# Minibinder substitutions against an Exiguobacterium F420 reductase

Target, an NADPH-dependent F420 reductase from an unclassified Exiguobacterium (possibly a single domain): MLCTQFAAAVDLIPTLDGLDGKVLIDVTNPIVIEFNEVERPDGVSGAEYLQRLIPDTKVVKAFNQTGVENLGDPNGSVMFVAGEDEEAVRLVVELSNEIGFDTHPLHGLKLARELEGLAWLWIHHAVKERKSRDFAFYLTER

Starting design, a 91-residue minibinder: DADRDKRKEDLRRFFQRLRKLFKDLEELDEEDLEEFLEENPLNMILVIDRDNNSIFVFMFSPDDDDSEPWIFVDFDGNLRFKRFYRRRRRQ

The two are predicted to dock like this:
């Protein structure tokens, strides 16, 4: 059984008109709640699956990698942006930096697999380990 | 409950930052934004229309029985929020 939130996105997106040429930011995480795992629809990431449904839309994976608390107050925490279209990735990187993240592009939508995994790691740590959502990931220089 | 209220506030702050980035071409109704965020703003997809300086936001409920998509429709090239009735499904 697919994750209900991701399944809803899969059902809706192909019915929308006017997406051609636009940038779509996939913030969803295709998580199977009962099994503690990230779902791989047809063996690919959720973002890649959505891209297959809307081939003329520029799908970018971003904003999924942390708790909503950090979306509202990024404070320089790290955000990765994965996508196939370089201009779409640049646009989302600029947007993310303006919001307050330390943002880094990843060239290739296939890397959404890793970003969905990174998001799951944040969720798992918050829910199962810390029992607290008051943390964020940072990229620091050594 | 308090955890839900905090998540709504964090999402409100996020959307306010997004709106600020598009403020030159948008007229946002703060009351519509607050109402939208109070309707269980969870997983989302953002569609950026750079030509019209607008963002469409689609949000999906985590209800056990059914996920009900929320569609924001931009009629005038401005960011607008539009509520769907729960019983309306697109399939």
């Amino acid at each position: 059984m697919l994750c209900t939130q991701f399944a809803a996105a899969v059902d809706l997106i192909p019915t929308l008109d006017g997406l051609d040429g636009k940038v779509l930011i996939d913030v969803t995480n295709p998580i199977v709640i009962e099994f503690n795992e990230v779902e791989r629809p047809d063996g690919v990431s959720g973002a890649e699956y959505l891209q297959r449904l809307i081939p003329d839309t520029k799908v970018v994976k971003a904003f999924n990698q942390t708790g909503v608390e950090n979306l509202g107050d990024p404070n320089g925490s790290v955000m990765f942006v994965a996508g196939e279209d370089e201009e779409a990735v640049r646009l989302v990187v600029e947007l993310s930096n303006e919001i307050g993240f330390d943002t880094h592009p990843l060239h290739g939508l296939k890397l959404a697999r890793e970003l969905e995994g990174l998001a799951w790691l944040w969720i798992h740590h918050a829910v199962k380990e810390r029992k607290s959502r008051d943390f964020a990931f940072y990229l620091t220089e050594r | 409950d308090a955890d839900r209220d905090k998540r709504k506030e964090d999402l409100r702050r996020f959307f306010q930052r997004l709106r600020k980035l598009f403020k030159d071409l948008e007229e946002l109704d703060e009351e519509d934004l607050e109402e939208f965020l109070e309707e269980n703003p969870l997983n989302m997809i953002l569609v950026i229309d750079r030509d019209n300086n607008s963002i469409f936001v689609f949000m999906f409920s985590p209800d056990d029985d059914d996920s009900e998509p929320w569609i924001f429709v931009d009629f005038d090239g401005n960011l607008r929020f539009k509520r769907f009735y729960r019983r309306r499904r697109r399939q």

The site centers on the target strand from V23 to D26 and the loop that follows it. The binder's first strand runs alongside, with backbone hydrogen bonds from positions 44, 46 and 48 to target V27, I25 and V23. Binder F58 and F60 lie against a neighboring stretch of the target, from A8 to L16.

All structures here are predictions, and every change in binding is a model's assessment of them, with nothing measured. Each variant is built on, and compared with, the best design so far, called the reference.

## 1. Positions 37, 45 and 90

The variant with L to Y at position 37, I to Y at position 45 and R to L at position 90 has higher predicted affinity than the starting design.

On the binder's first strand, I45 touches target I13 and L24. Y45 keeps these and extends to A9, D26, T28 and L50. On the second helix, L37 has no steady contact, whereas Y37 rests against target I33, I123 and V127 and hydrogen bonds to the backbone of I123 and H124. Neither residue at 90 engages the target. The larger rings plausibly cover more surface, but the pose also shifts, so credit cannot be assigned. All three substitutions enter the reference.

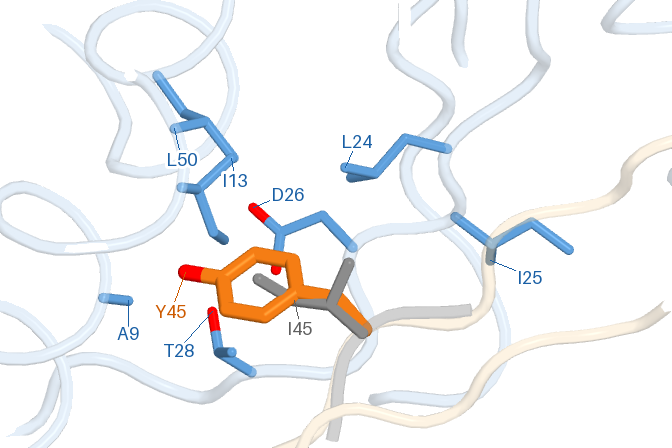
I to Y at position 45, with the old side chain gray, the new one orange, and target residues including I13, L24 and T28 blue. Each close-up shows one of several predicted models, with close polar atoms joined by dashes; some don't hold up in repeat predictions, and the text doesn't count them.

## 2. Positions 38 and 46

Changing E to Q at position 38 and L to Y at position 46 seems to hurt predicted binding badly.

In the reference, binder L46 sits against target I25 and V27, in the middle of the paired strand. Binder E38 touches target I33 and lies near the like-charged target E34. The model cannot place the variant reliably, so its contacts are unknown. Removing a repelling charge looks harmless, which makes crowding by Y46 the likelier cause. The reference stays.

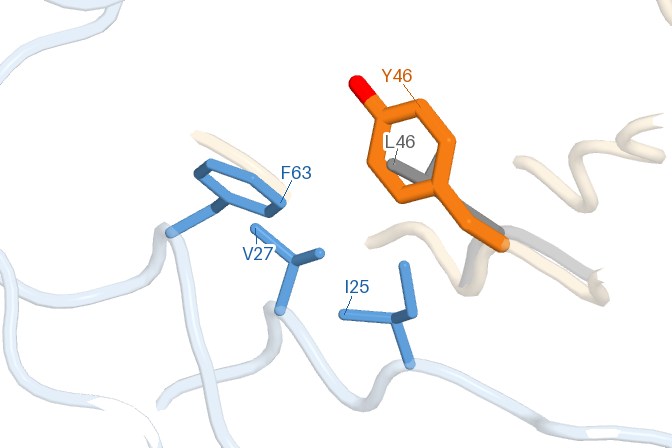
L to Y at position 46, with target I25, V27 and F63.

## 3. Positions 25 and 37

For L to M at position 25 and Y to L at position 37, the model expects binding to hold.

Binder position 25, on the first helix, makes no steady contact either way. L37 gives up the tyrosine's hydrogen bonds and its hold on target I123 and V127, settling against I31 and I33. Elsewhere, salt bridges are lost while binder L11 gains target F63. These changes may offset one another, and Y37 appears dispensable in this setting. Neither substitution is kept.

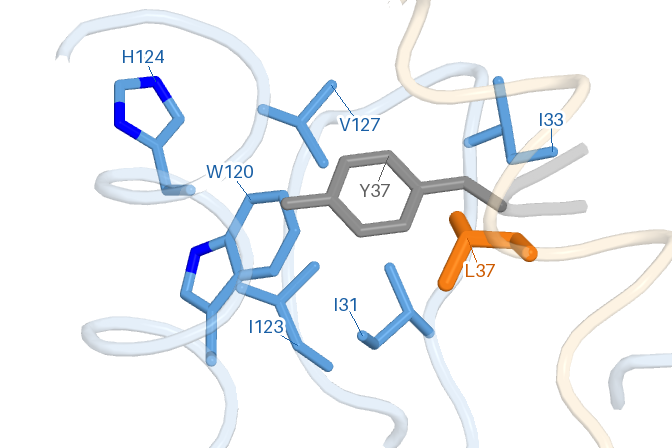
Y to L at position 37, with target residues including I31, I33, I123 and V127.

## 4. Positions 4 and 45

The variant with R to L at position 4 and Y to F at position 45 is similar to the reference in predicted affinity.

Binder R4 forms salt bridges with target E94 and E98, which L4 exchanges for a nonpolar contact with L91. F45 retains target A9, I13, L24 and L50 but loses the polar D26 and T28. This suggests that the ring matters more than its hydroxyl. The reference is unchanged.

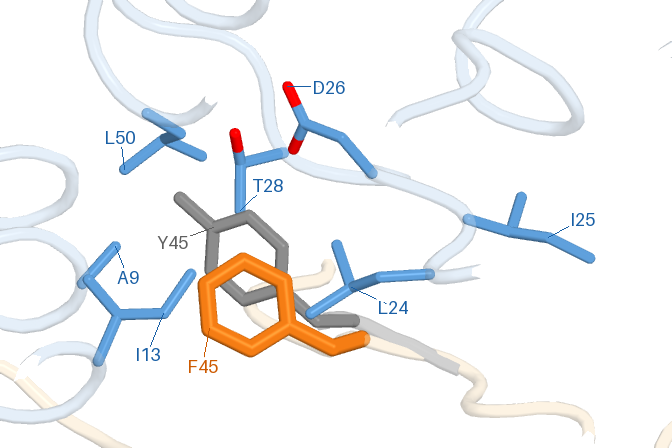
Y to F at position 45, with target residues including A9, I13, L24 and L50.

## 5. Positions 30, 41 and 58

Changing E to Q at position 30, P to A at position 41 and F to R at position 58 seems to hurt predicted binding.

Binder E30 forms a salt bridge with target K131, P41 grazes target Q5, and F58 leans on target L16. The variant has no dependable pose. A lost charge pair, a looser loop or a charge beside a leucine could each contribute. None is carried forward.

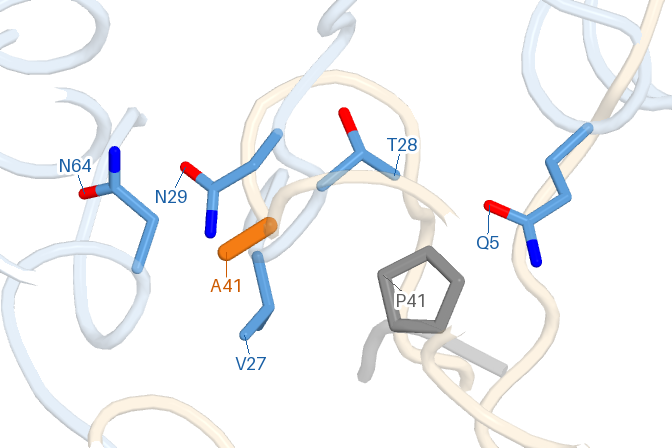
P to A at position 41, with the variant laid onto the earlier design's pose near target Q5, T28 and N29.

## 6. Positions 26, 60 and 91

For E to L at position 26, F to H at position 60 and Q to N at position 91, the model expects binding to fall.

Binder F60 covers a nonpolar patch formed by target A8, A9, L12 and I13. Binder E26 sits near the like-charged target E69, and the terminal Q91 has no steady partner. The variant's placement is uncertain, but the smaller, more polar histidine is plausibly a poor match for that patch. The reference stands.

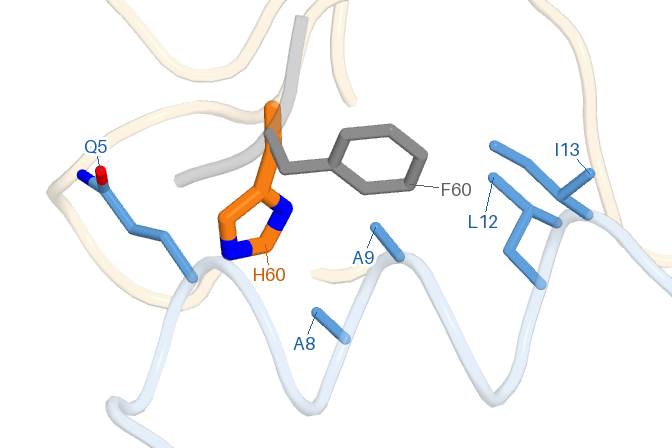
F to H at position 60, with target Q5, A8, A9, L12 and I13.

## 7. Positions 25, 38 and 46

The variant with L to W at position 25, E to R at position 38 and L to M at position 46 has lower predicted affinity than the reference.

No trustworthy pose emerges. Methionine keeps binder position 46 hydrophobic, but its flexible, unbranched chain may fit target I25 and V27 less well. The bulky W25 and the charge reversal at 38, near target E34, are also possible causes. All three are dropped.

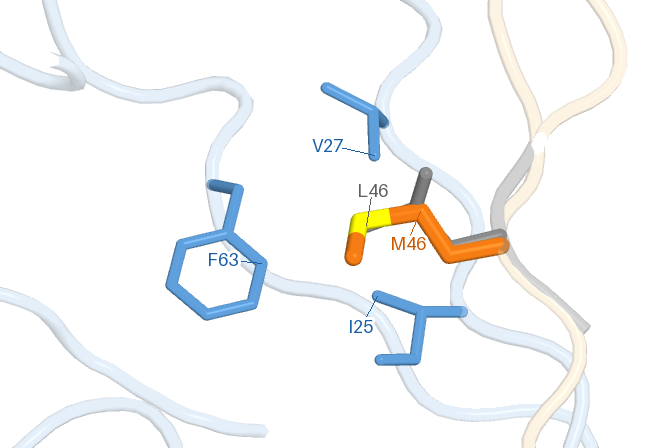
L to M at position 46, with target I25, V27 and F63.

## 8. Positions 39 and 46

Changing E to A at position 39 and L to R at position 46 seems to hurt predicted binding severely.

Binder E39 hydrogen bonds to target Q5 through its backbone, which alanine could also do. R46 brings a long, charged side chain to a position facing the hydrophobic target I25 and V27. That is the more likely problem, though the model finds no convincing arrangement to confirm it. The reference stays.

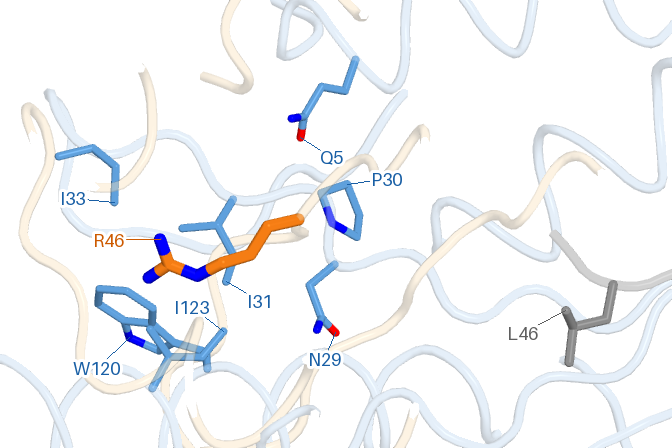
L to R at position 46, with the variant laid onto the earlier design's pose and target residues including N29, P30 and I31.

## 9. Positions 42 and 46

For L to V at position 42 and L to G at position 46, the model expects binding to fall sharply.

Binder L42, in the loop before the first strand, touches target V68, and valine has less reach. Glycine removes the side chain that meets target I25 and V27, and it also tends to destabilize strands. The resulting pose is unreliable, so these explanations are inferred from the reference. Neither substitution is kept.

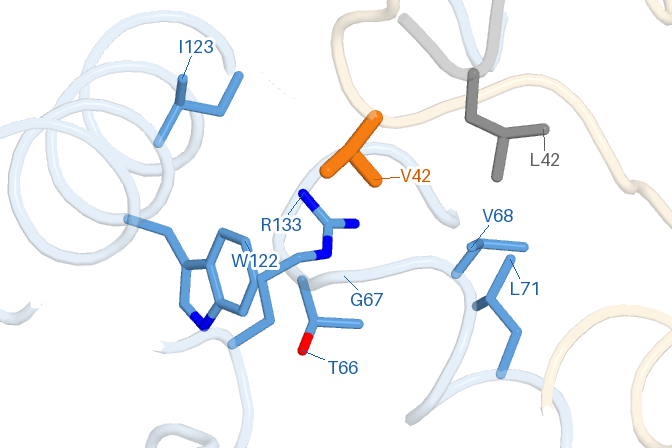
L to V at position 42, with target residues including V68, L71 and W122.

## 10. Positions 11 and 45

The variant with L to I at position 11 and Y to N at position 45 has much lower predicted affinity than the reference.

Binder L11 lies against target L95 and I99, and isoleucine keeps its hydrophobic character while changing its shape. N45 is the more drastic change, putting a short polar group where a ring spans target A9, I13, L24 and L50. Losing that cover probably matters most, although the variant cannot be placed with confidence. The reference is retained.

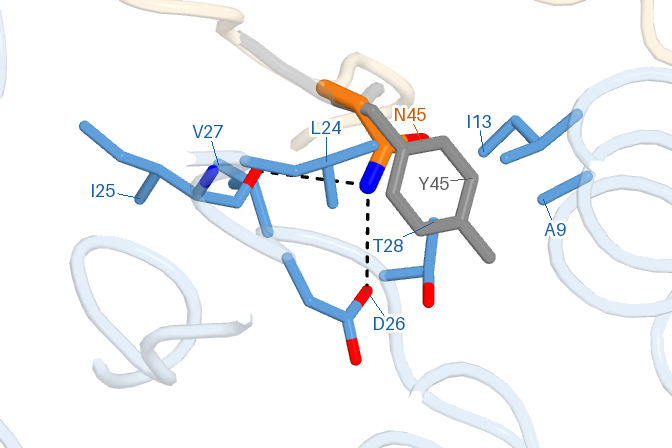
Y to N at position 45, with target residues including A9, I13 and L24.

## 11. Positions 42 and 90

Changing L to K at position 42 and L to Q at position 90 seems to hurt predicted binding.

Binder L90 has no steady target contact, which directs suspicion to position 42. Lysine there replaces a nonpolar partner of target V68 with a charged one. Without a settled pose for the variant, this remains an inference. Both substitutions are dropped.

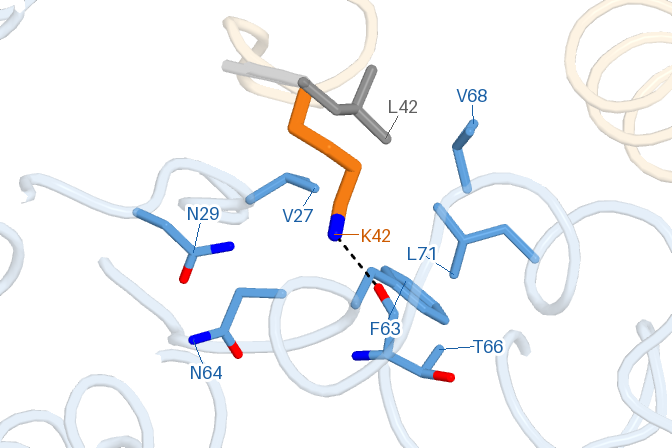
L to K at position 42, with target residues including F63, V68 and L71.

## 12. Positions 49 and 58

For D to E at position 49 and F to L at position 58, the model expects binding to fall.

Both substitutions are conservative. Binder D49 meets target K22 at the end of the paired strand, and glutamate lengthens it without changing its charge. L58 offers target L16 less surface than phenylalanine does. The variant's pose is doubtful, and the reference contacts do not clearly explain the loss. The reference stays.

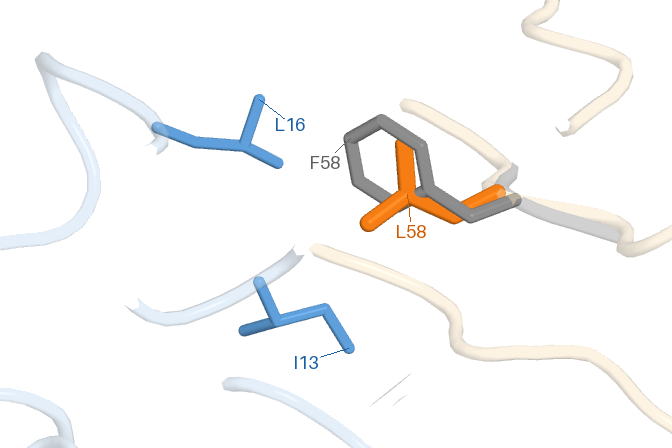
F to L at position 58, with target I13 and L16.

## 13. Positions 43 and 45

The variant with N to S at position 43 and Y to S at position 45 has far lower predicted affinity than the reference.

Binder N43 touches target Q5, while Y45 covers the broad surface around target I13 and L24. Serine shortens both, and no reliable pose results. Together with variants 4 and 10, this suggests that position 45 needs nonpolar bulk, which a small polar residue cannot supply. Neither substitution is kept.

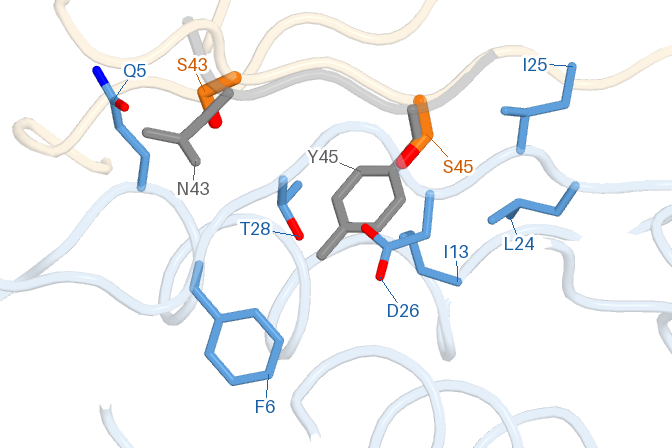
Y to S at position 45 and N to S at position 43, with target residues including Q5, I13 and L24.

## 14. Positions 7 and 44

Changing R to L at position 7 and M to I at position 44 seems to help predicted binding greatly.

Binder R7 has no steady contact, and L7 only brushes target L95. I44 keeps the methionine's backbone hydrogen bond and side-chain contact with target V27. Along the binder's first helix, L11 trades target L95 for F63, and R12 gains a hydrogen bond to the backbone of target E98.

These modest changes do not account for so large a gain. The branched isoleucine may stabilize the strand, and leucine may seat the helix better, but neither is tested alone. Both enter the reference.

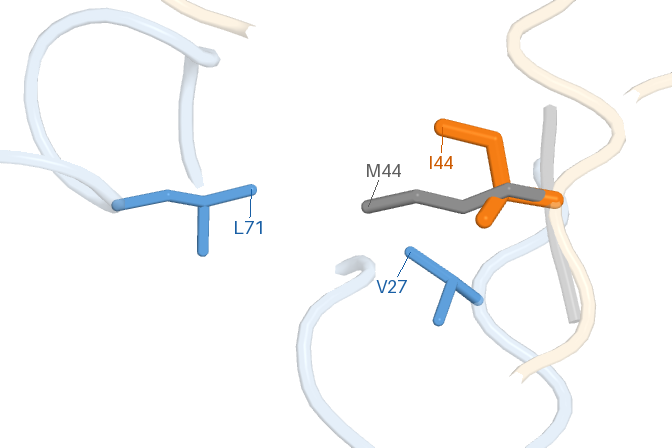
M to I at position 44, with target V27 and L71.

## 15. Positions 15 and 44

For F to K at position 15 and I to Y at position 44, the model expects binding to fall steeply.

Binder F15, on the first helix, nestles among target F63, L71 and I99. K15 keeps I99 and gains a salt bridge and a hydrogen bond with target E98, but loses F63 and L71. Y44 still pairs with target V27, although the overall pose shifts. The new polar contacts probably fail to replace the buried ring, and the bulk of Y44 may add strain. The reference stands.

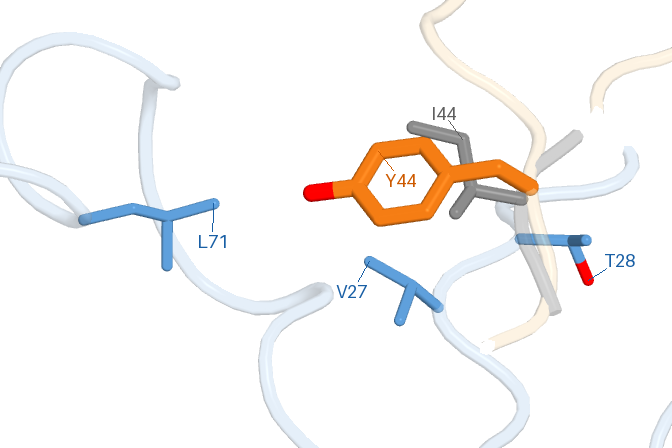
I to Y at position 44, with target V27, T28 and L71.

## 16. Positions 8 and 62

The variant with K to A at position 8 and P to S at position 62 has higher predicted affinity than the reference.

Binder K8 touches target E98 without a salt bridge, and A8 keeps that contact. In a binder loop, P62 skims target Q5, and S62 lightly touches both T4 and Q5. The contacts offer no clear reason for the gain, though alanine's preference for helices may contribute. Both substitutions enter the reference.

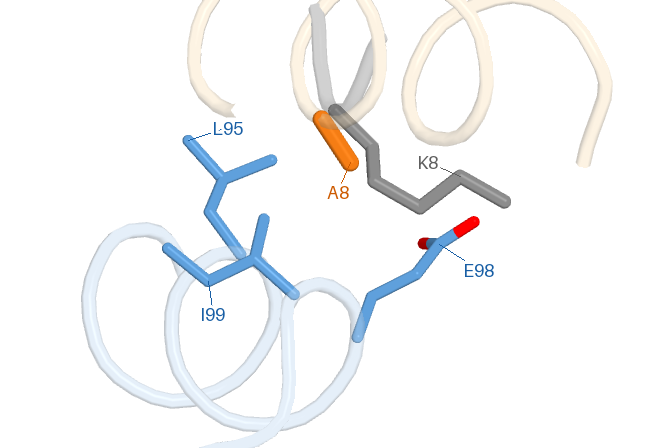
K to A at position 8, with target L95, E98 and I99.

## 17. Positions 41 and 43

Changing P to L at position 41 and N to L at position 43 seems to do little to predicted binding.

Binder position 41 has only a glancing contact with target Q5 either way. N43 touches target Q5 and T28 and hydrogen bonds to the Q5 backbone. L43 loses that bond but adds target F6, which may be a roughly even trade. Neither substitution is kept.

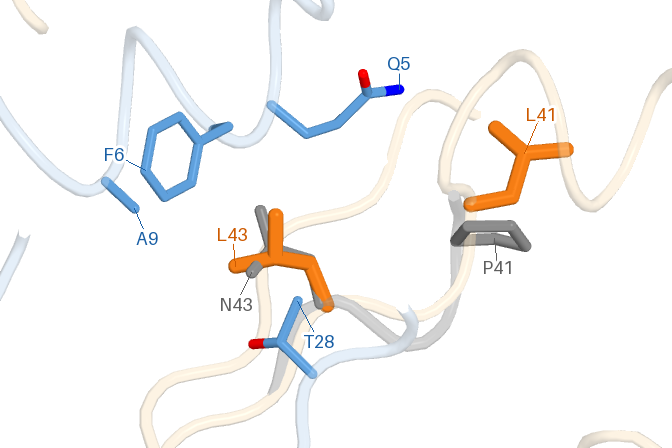
N to L at position 43 and P to L at position 41, with target Q5, F6, A9 and T28.

## 18. Positions 37 and 86

For Y to M at position 37 and R to M at position 86, the model expects binding to fall.

In the current reference, binder Y37 contacts target N29, F35, I123 and V127 and hydrogen bonds to R133. M37 retains only a faint contact with R133, and salt bridges from the same helix to target K128 and K131 disappear. Binder M86 swaps the arginine's salt bridge with target D11 for a contact with L12.

Since leucine is tolerated at 37 in variant 3, the loss may reflect methionine's poor fit in this later pose, the change at 86, or both. The reference stays.

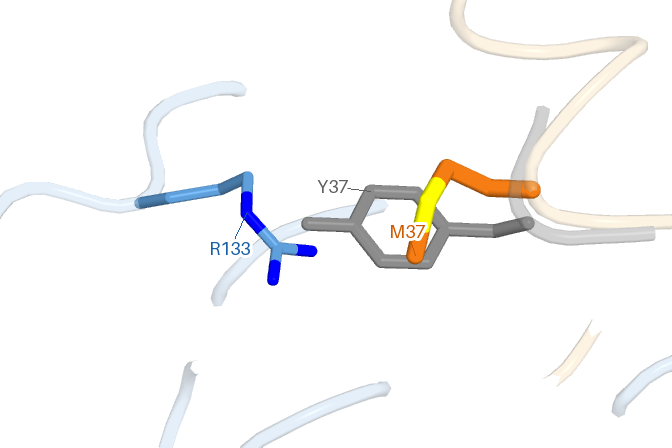
Y to M at position 37, with the old binder laid onto the new pose beside target R133.

## 19. Positions 19 and 46

The variant with R to K at position 19 and L to I at position 46 is close to the reference in predicted affinity.

Binder K19 keeps the positive charge and the contact with target E69. I46 preserves the backbone hydrogen bond to target I25 and the side-chain contacts with I25 and V27. A branched hydrocarbon of leucine's size apparently serves equally well here. The reference is unchanged.

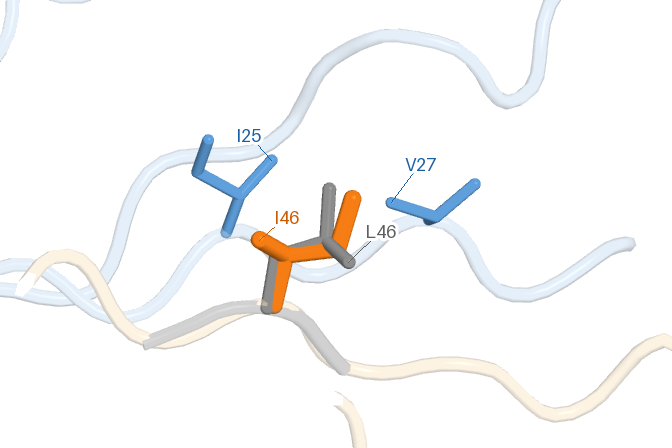
L to I at position 46, with target I25 and V27.

## The best design

Variant 16 is the best overall, carrying the substitutions from variants 1, 14 and 16. It is predicted to bind far better than the starting design, and the model is confident of its interface.

Final sequence: DADRDKLAEDLRRFFQRLRKLFKDLEELDEEDLEEFYEENPLNIYLVIDRDNNSIFVFMFSSDDDDSEPWIFVDFDGNLRFKRFYRRRRLQ

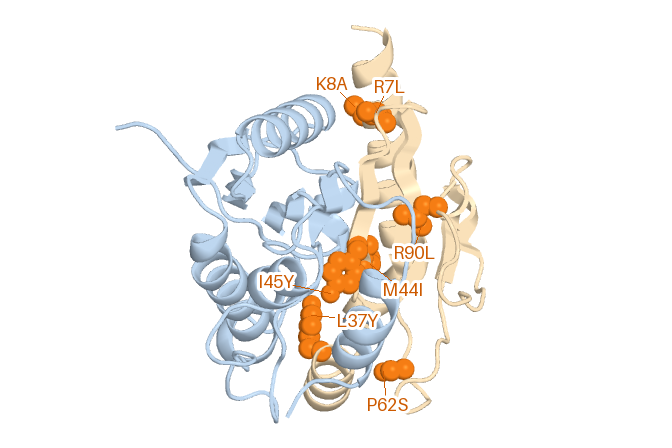
The final complex, with the target pale blue, the binder pale orange and the side chains that differ from the start as orange spheres.

## What the predictions favor at this site

The predictions favor a binder strand, positions 44 to 48, paired with target V23 to V27 and lined with hydrophobic side chains. Position 45 does well with an aromatic ring, Y or F, over target I13 and L24. Position 46 suits L or I against target I25 and V27, and the best design has I at 44. Variants with N or S at 45, or with Y, M, R or G at 46, all fare worse, though each carries other substitutions.

Around the strand, the favored design keeps nonpolar cover: binder F15 against target F63, L71 and I99, F60 over the patch from A8 to I13, F58 on L16, and a leucine at 42. Charged or more polar replacements at these positions are best avoided, even when they offer a salt bridge.

At the edges, the best design places binder Y37 against target I123 and V127, and pairs binder R4 with target E98, binder E30 and E34 with the target's K128 and K131 region, and binder R86 with target D11. Some of these contacts can be exchanged with little predicted cost, so the model's clearest preference is for an intact strand pairing and the hydrophobic surface around it.